Researcher: The target is a plastocyanin/azurin-family copper-binding protein from Halobacteria; proteins of this family typically carry electrons. The binder is a minibinder of 88 residues. These are the two starting sequences.

Target: MQKNRRKTLKQIAVVATTLGVAGCSNSADSGTAESENGTAEPGNSGSTNQEESDYTVGMYTDLYNDPVGLHIQPGETVSFKLVSGAHSATAYHPDNENALRRRIPEGAEAWDTGVFGDTGTTREVTFETEGTHDYYCIPHKMVGMVGRIVVGEPGGPAEESENPDMKLPDSQRIVDEDKVTWEDWQSNV
Starting binder: MMEEFERKFERELERFKRRLRREVGGGKFEGEIEEFDASARLMVRIFKERAKAMSDEELKYNLKKFWGSIQFDMRFFRRLVLRKFRAQ

Structure prediction before any mutation:
């Protein structure tokens, strides 16, 4: 029974079209774990959730993502926050509009927040597949609004060539530094 | 070719802003409109720099697609503003 939950964790990506259901199905399953972590000073902060809730990529009217490079672990969630303008975070996957080529790991499912423009709102994506995940903003791809998330260790098609839409930080740098901010990266483009 | 596009862009951006101002009653959402204007001009500045590396054929093709992206932004921004306006 619990084995089925392990298998379903492989590649269930949260797609932007369902962001309204955030905090959804996962919260109810392992129930007992929350009470255990609550002993010391509960607040449900267990050992990990605070750090996962702090993974945020801001999207800006100046046509960039911040951080432009982010390191996370399999199973963790990134919140794409609309800081200003209207944007999407859309995986380089053949099923997505204008992706042209794959720049996410083989076996990773397509993901796309869709375009949204309500300032301060977020859309979340959970990453299960290890490797390098490049993404772009649909309307701003041609002007280089791209980003990179390294899940676990670098790997996959994104490592085989430079991003054609704009240069991104090396994946090993992203791993070594945990993130690469736009402020630090912008002089390289 | 790029100069001709820039003149078209300027005309269409100004026409878009005038139309939107009329739809919301003038004087409203001016901050948002100016932010959109600045962003659209930034897009064109970035694209123009990239166009220097394109052949004439590449530029012709990419300008068509680029204009489509600008039109998408205009339509999306208008919808957003009008939604906010009707909620007032």
């Amino acid at each position: 029974m619990q084995k089925n939950r392990r298998k379903t964790l492989k590649q269930i990506a949260v797609v932007a079209t369902t962001l309204g259901v955030a905090g959804c199905s996962n919260s109810a399953d392992s129930g007992t774990a929350e009470s255990e972590n609550g002993t010391a000073e509960p607040g449900n902060s267990g050992s990990t959730n605070q750090e996962e809730s702090d993974y945020t990529v801001g999207m800006y009217t100046d046509l960039y993502n911040d951080p432009v490079g982010l390191h996370i672990q399999p199973g963790e969630t990134v919140s794409f926050k609309l800081v200003s303008g209207a944007h999407s975070a859309t995986a380089y996957h053949p099923d997505n509009e204008n992706a042209l080529r794959r720049r996410i790991p083989e076996g990773a499912e397509a993901w796309d927040t869709g375009v949204f423009g309500d300032t301060g709102t977020t859309r979340e994506v959970t990453f299960e597949t290890e490797g390098t995940h490049d993404y772009y903003c649909i309307p701003h791809k041609m002007v280089g609004m791209v980003g990179r998330i390294v899940v676990g260790e670098p790997g996959g098609p994104a490592e085989e060539s430079e991003n054609p839409d704009m240069k991104l930080p090396d994946s090993q740098r992203i791993v070594d530094e945990d993130k690469v901010t736009w402020e630090d990266w912008q002089s390289n483009v | 070719m790029m100069e001709e596009f820039e003149r078209k862009f300027e005309r269409e951006l100004e026409r878009f802003k005038r139309r939107l101002r009329r739809e919301v009653g003038g004087g409203k959402f001016e901050g948002e409109i100016e932010e959109f204007d600045a962003s659209a001009r930034l897009m064109v500045r970035i694209f123009k720099e990239r166009a220097k590396a394109m052949s004439d054929e590449e530029l012709k093709y990419n300008l068509k697609k680029f204009w489509g992206s600008i039109q998408f932004d205009m339509r999306f921004f208008r919808r957003l503003v009008l939604r906010k306006f009707r909620a007032q």

What does the site look like?

Modeller: It is mostly loops. Thr61, Asp62 and Leu63 lie at one edge, Val115 to Asp118 at another, and Pro139 to Val143 run between them. The surface mixes greasy side chains (Leu63, Val115, Met142, Val143) with acids (Asp62, Asp118, Asp165) and His140. The binder lays helices 2 and 3 across it. Every structure and every binding outcome here is a computer prediction, not a measurement.

Researcher: Start near the end of helix 3. What does R83I do to the starting design?

Modeller: Computed binding goes down, so the starting design stays the current lead. Arg83 forms a salt bridge with the target's Asp118, while Ile83 has no steady contact. Probably the loss of positive charge matters, since isoleucine cannot pair with an acid.

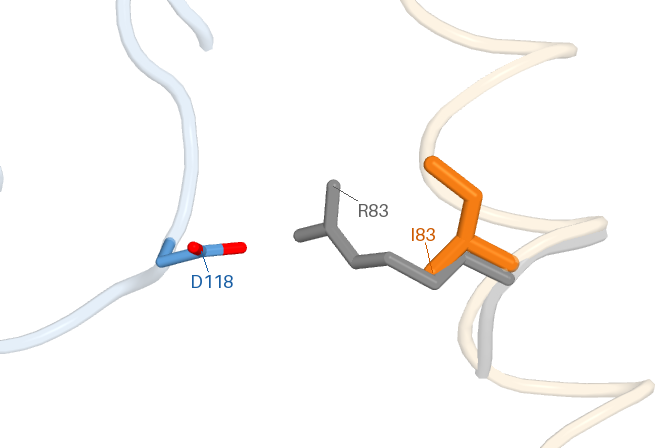
R83I beside the target's Asp118, with the old side chain in gray, the new one in orange and the target in blue. Dashes in these pictures mark polar contacts in a single prediction; the text counts only contacts that most of the models share.

Researcher: What about N62K together with R83F, both on helix 3?

Modeller: This variant scores far below the current lead, and the model doesn't settle on a placement for it. Asn62 packs against the target's Met142 and Arg83 pairs with Asp118. Phenylalanine cannot keep that charge pairing, but the two changes came together, so the blame can't be divided.

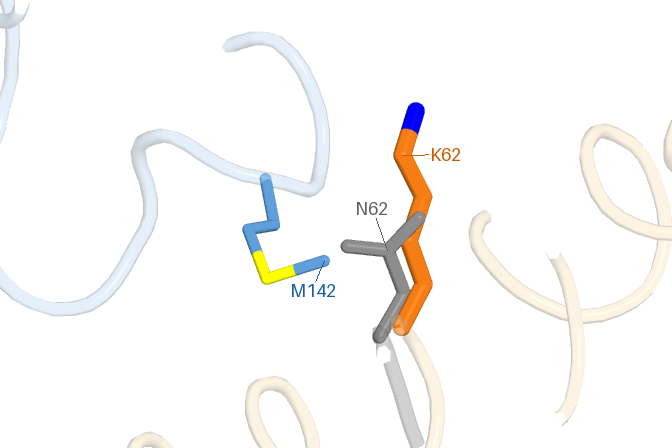
N62K beside the target's Met142.

Researcher: Next, R50F on helix 2 with K65W on helix 3?

Modeller: The pair is predicted to be strongly harmful, again without a reliable pose, and the lead is unchanged. Arg50 hydrogen-bonds to the backbone of the target's Met142 and Asp165 and packs on Val143; Lys65 packs on Met142. Phenylalanine has no polar group to replace those hydrogen bonds, which may contribute, though the share due to K65W is unknown.

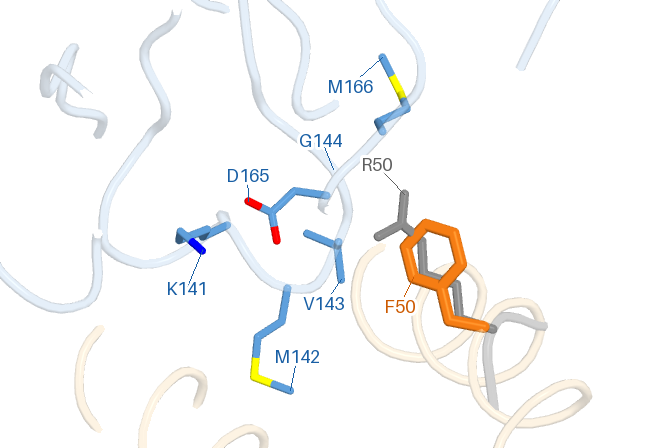
R50F near the target's Lys141 to Gly144, Asp165 and Met166, with the variant laid onto the earlier design's pose.

Researcher: And F72L with R83V, both on helix 3?

Modeller: It comes out far behind in the prediction, and the current lead holds. Phe72 packs on the target's Val115 and Pro139, and Arg83 again supplies the salt bridge to Asp118. The variant's placement is too uncertain to read new contacts. Leucine is still greasy but lacks the aromatic ring, and valine has no charge; either loss could matter.

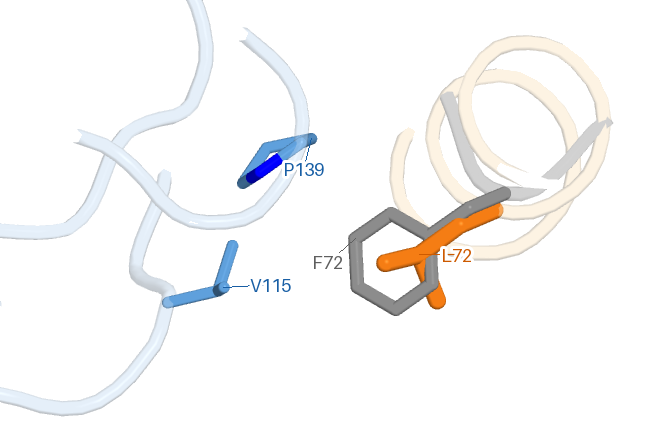
F72L beside the target's Val115 and Pro139.

Researcher: Arg83 keeps coming up. Does R83K, which keeps the positive charge, behave differently?

Modeller: Even this change is predicted to be very harmful, and the lead stays put. Lys83 shows no steady contact with the target's Asp118, so positive charge alone doesn't preserve the pairing here. Glu35 gains a hydrogen bond to Thr61, as it also does with R83I, without rescuing either variant. The contacts don't explain why lysine falls further than isoleucine.

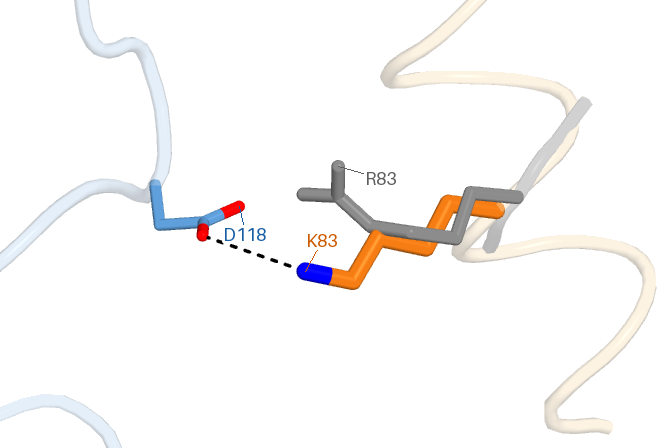
R83K beside the target's Asp118.

Researcher: Moving to helix 2, what happens with S39V and L42M?

Modeller: Computed binding drops sharply, so neither change is kept. Ser39 hydrogen-bonds to the backbone of the target's Thr61; Val39 only packs on Thr61 and Leu63. Leu42 touches Asp62 and Leu63, whereas Met42 keeps only Leu63. The lost hydrogen bond is a plausible cause, as valine's side chain cannot form one, but the variant doesn't separate the two changes.

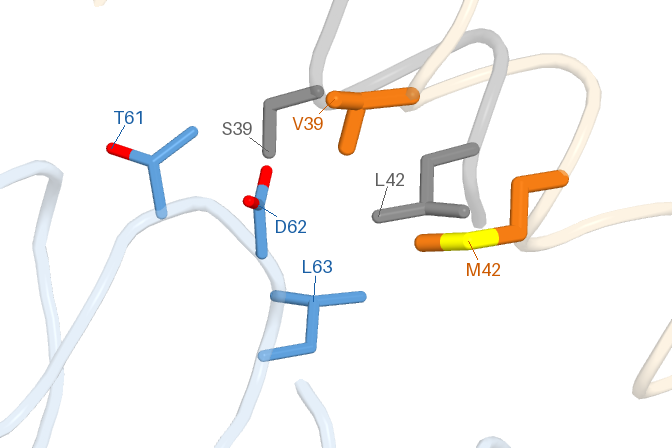
S39V and L42M beside the target's Thr61, Asp62 and Leu63.

Researcher: How about R50I with D73E?

Modeller: Far below the current lead, with no dependable pose, so the lead remains. Arg50 loses its hydrogen-bonding side chain to isoleucine, which could leave the backbone of the target's Met142 and Asp165 unsatisfied. Asp73, on helix 3, hydrogen-bonds to His140; glutamate keeps the acid but is longer. Which change does more damage can't be told.

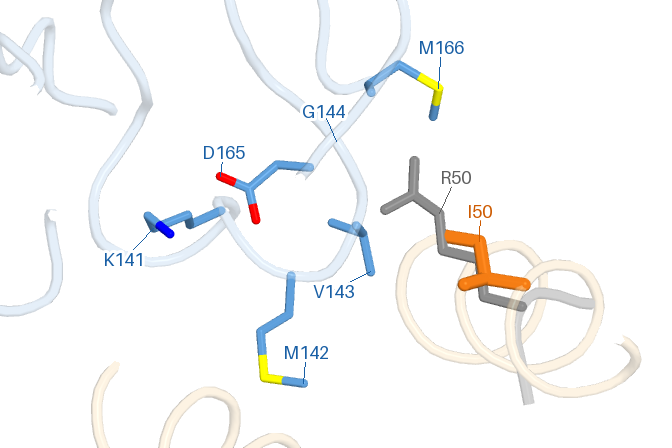
R50I near the target's Lys141 to Gly144, Asp165 and Met166.

Researcher: Then K8R on helix 1 with F72I on helix 3?

Modeller: The prediction is much worse for this variant, and the lead is kept. Residue 8 has no steady target contact before or after. Phe72 covers the target's Val115 and Pro139, but Ile72 reaches only Pro139. The whole pose also shifts, and Leu80 loses its packing on Gly117. A smaller side chain without a ring probably fills this spot less well, though the two changes were tried together.

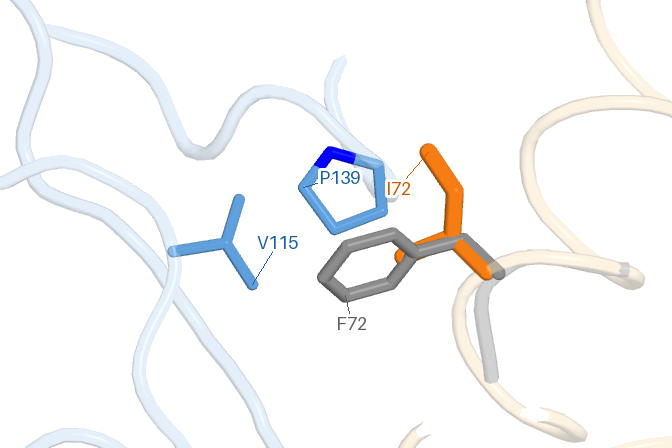
F72I beside the target's Val115 and Pro139, with the old binder laid onto the new pose.

Researcher: What do M43Q and D73V do together?

Modeller: They are predicted to be strongly harmful as a pair, and the model finds no convincing placement. The lead doesn't move. Met43 sits on helix 2 against the target's Leu63, His140 and Val143; glutamine is more polar, which may suit those greasy neighbours less. Asp73's hydrogen bond to His140 is also beyond valine's side chain. The result doesn't say which matters more.

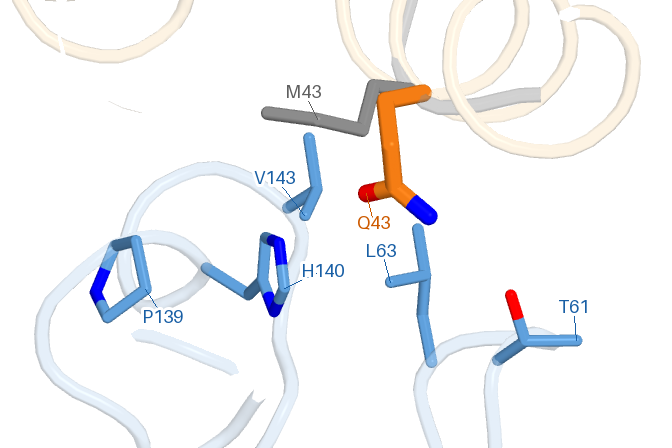
M43Q near the target's Thr61, Leu63, Pro139, His140 and Val143, with the variant laid onto the earlier design's pose.

Researcher: Residue 73 has only changed in company so far. What about D73L alone?

Modeller: Predicted binding goes up, and D73L joins the current lead. Asp73's hydrogen bond to the target's His140 is gone, but Leu73 packs on both His140 and Pro139, and neighbouring Ser69 now touches Pro139 too. Greasy contact appears to be worth more than the single polar one here.

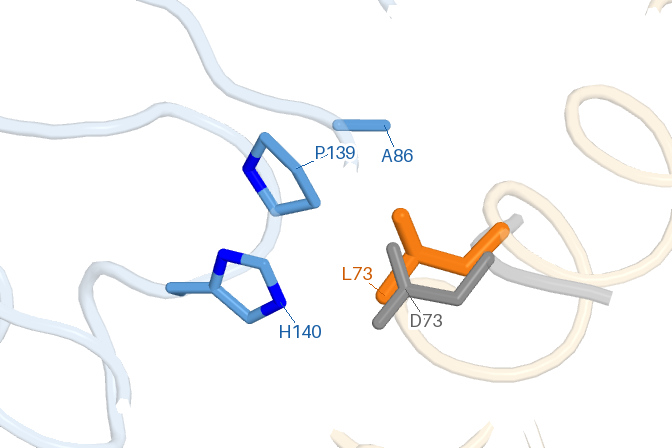
D73L beside the target's Ala86, Pro139 and His140.

Researcher: On that new lead, how do R50Q and F76W fare?

Modeller: Very poorly in the prediction: the variant has no trustworthy pose, and the D73L design stays in front. Arg50 holds the backbone of the target's Met142 and Asp165, while Phe76, on helix 3, packs on Ala86, Val115, Phe116 and Gly117. Glutamine is polar but shorter and uncharged; tryptophan is aromatic but bulkier. Either mismatch could contribute.

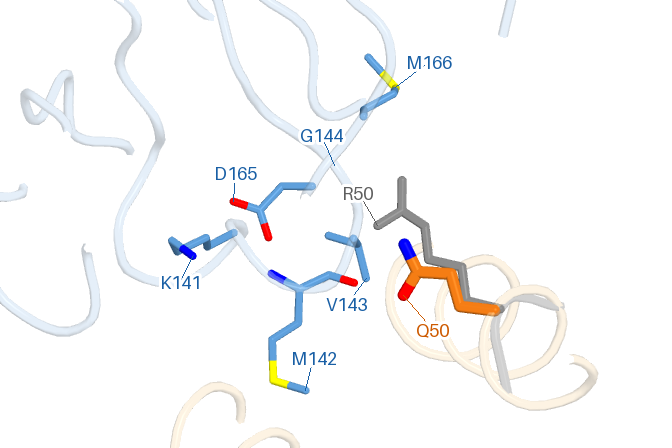
R50Q near the target's Lys141 to Gly144, Asp165 and Met166, with the variant laid onto the earlier design's pose.

Researcher: Now E49R on helix 2 with S69N on helix 3?

Modeller: This variant comes out ahead, so both changes are carried forward. Residue 49 has no steady target contact in either form. Residue 69 packs on the target's Pro139 both as serine and as asparagine. The contact list therefore doesn't explain the gain, and it can't be assigned to one change.

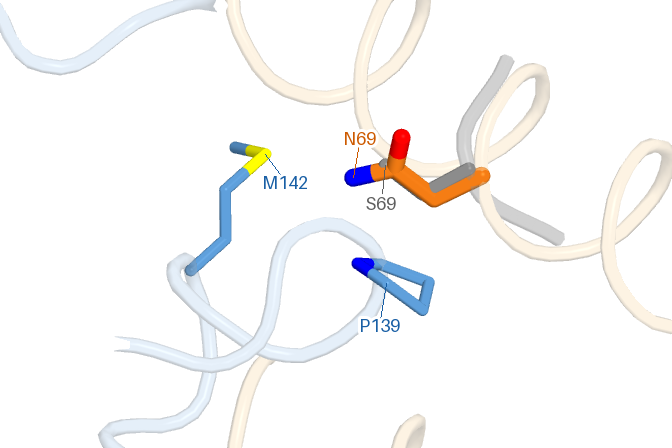
S69N beside the target's Pro139 and Met142.

Researcher: What if both helix 3 aromatics are trimmed, F72V and F76L?

Modeller: The computed effect is a large loss, and the lead keeps both phenylalanines. Together they cover the target's Val115, Pro139, Ala86, Phe116 and Gly117. Valine and leucine are greasy but smaller and not aromatic, so lost bulk is a likely reason. With no reliable pose, the individual shares stay open.

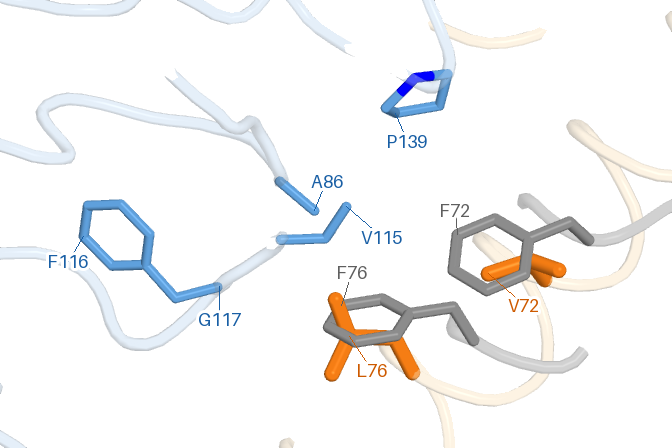
F72V and F76L near the target's Ala86, Val115, Phe116, Gly117 and Pro139.

Researcher: Would an acid at the improved position work, as L73E with L80V?

Modeller: No, the variant scores far below the current lead, which is retained. Glu73 still packs on the target's Pro139 and His140 and even hydrogen-bonds to His140. Elsewhere, Val80 makes only slight contact with Gly117 and Asp118, Ser39 loses its hydrogen bonds to Thr61, and Asn69 leaves Pro139. The regained polar contact evidently doesn't offset the rest, but the changes aren't separated.

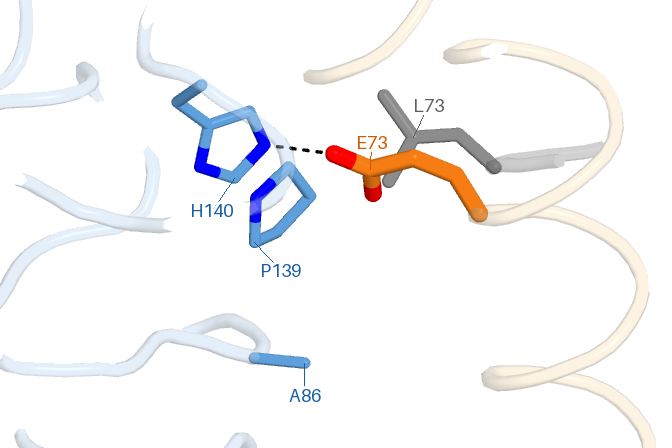
L73E beside the target's Ala86, Pro139 and His140.

Researcher: What about K65E and R75D, both on helix 3?

Modeller: The pair is predicted to be helpful and enters the current lead. Lys65 packs on the target's Met142; Glu65 keeps that packing and adds a hydrogen bond to Asn98. That bond may help, even though Phe47 loses its touch on Met142. Residue 75 has no steady target contact either way, so its part in the gain is unclear.

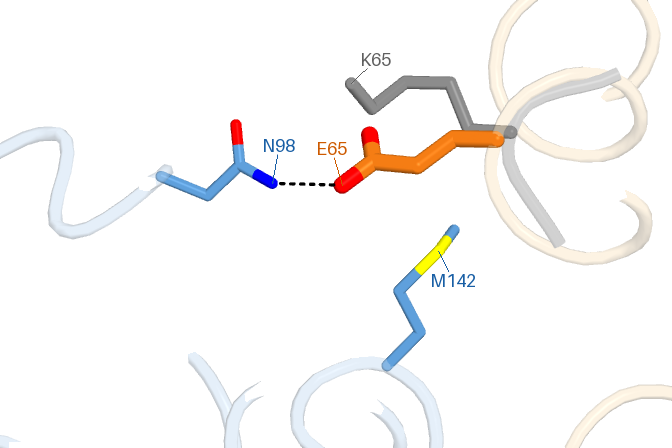
K65E beside the target's Asn98 and Met142.

Researcher: And R50K with K84E?

Modeller: Computed binding falls steeply, so the lead keeps Arg50 and Lys84. Lys50 retains a hydrogen bond to the backbone of the target's Asp165 but loses the one to Met142 and the packing on Val143. Glu84 sits close to Asp118, where two negative charges should repel. Both could hurt, and the pair doesn't rank them.

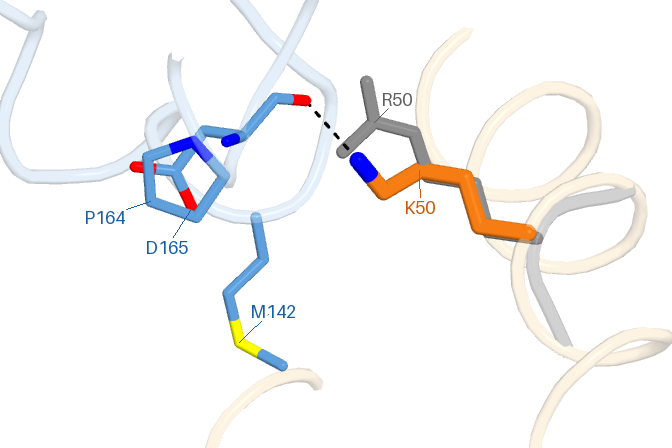
R50K near the target's Met142, Pro164 and Asp165, with the old binder laid onto the new pose.

Researcher: Which design finishes on top?

Modeller: The one carrying D73L, E49R, S69N, K65E and R75D. It is predicted to bind far better than the starting design, with a confident interface.

Final binder: MMEEFERKFERELERFKRRLRREVGGGKFEGEIEEFDASARLMVRIFKRRAKAMSDEELKYNLKEFWGNIQFLMDFFRRLVLRKFRAQ

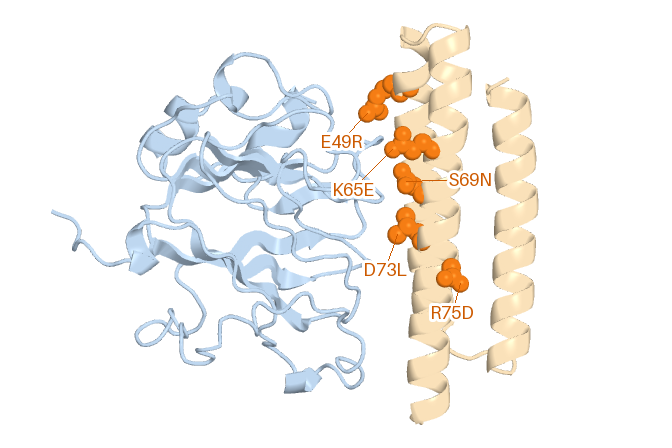
The whole final complex, with the target in pale blue, the binder in pale orange and the side chains that differ from the start as orange spheres.

Researcher: So what does this target want from a binder?

Modeller: The predictions favor a greasy helix 3 face with a few well-placed polar contacts. At 73, leucine against Pro139 and His140 is the clearest gain, because it was tested alone. Phenylalanine at 72 and 76 suits the Val115 to Gly117 edge and Pro139; every replacement tried fared far worse, though always alongside another change.

On helix 2, the predictions favor arginine at 50, reaching the backbone of Met142 and Asp165. Phenylalanine, isoleucine, glutamine and lysine all sit in losing pairs. Ser39's hydrogen bond to Thr61, and greasy Leu42 and Met43, also look worth keeping, with the same doubt. At 65, glutamate can reach Asn98 while still packing on Met142.

Arginine is also favored at 83: isoleucine and lysine each lose on their own. Its salt bridge to Asp118 appears in the starting pose but not among the final design's confident contacts, so that explanation is tentative. The predictions advise against adding negative charge near Asp118, shrinking the aromatics, or assuming that lysine can stand in for arginine.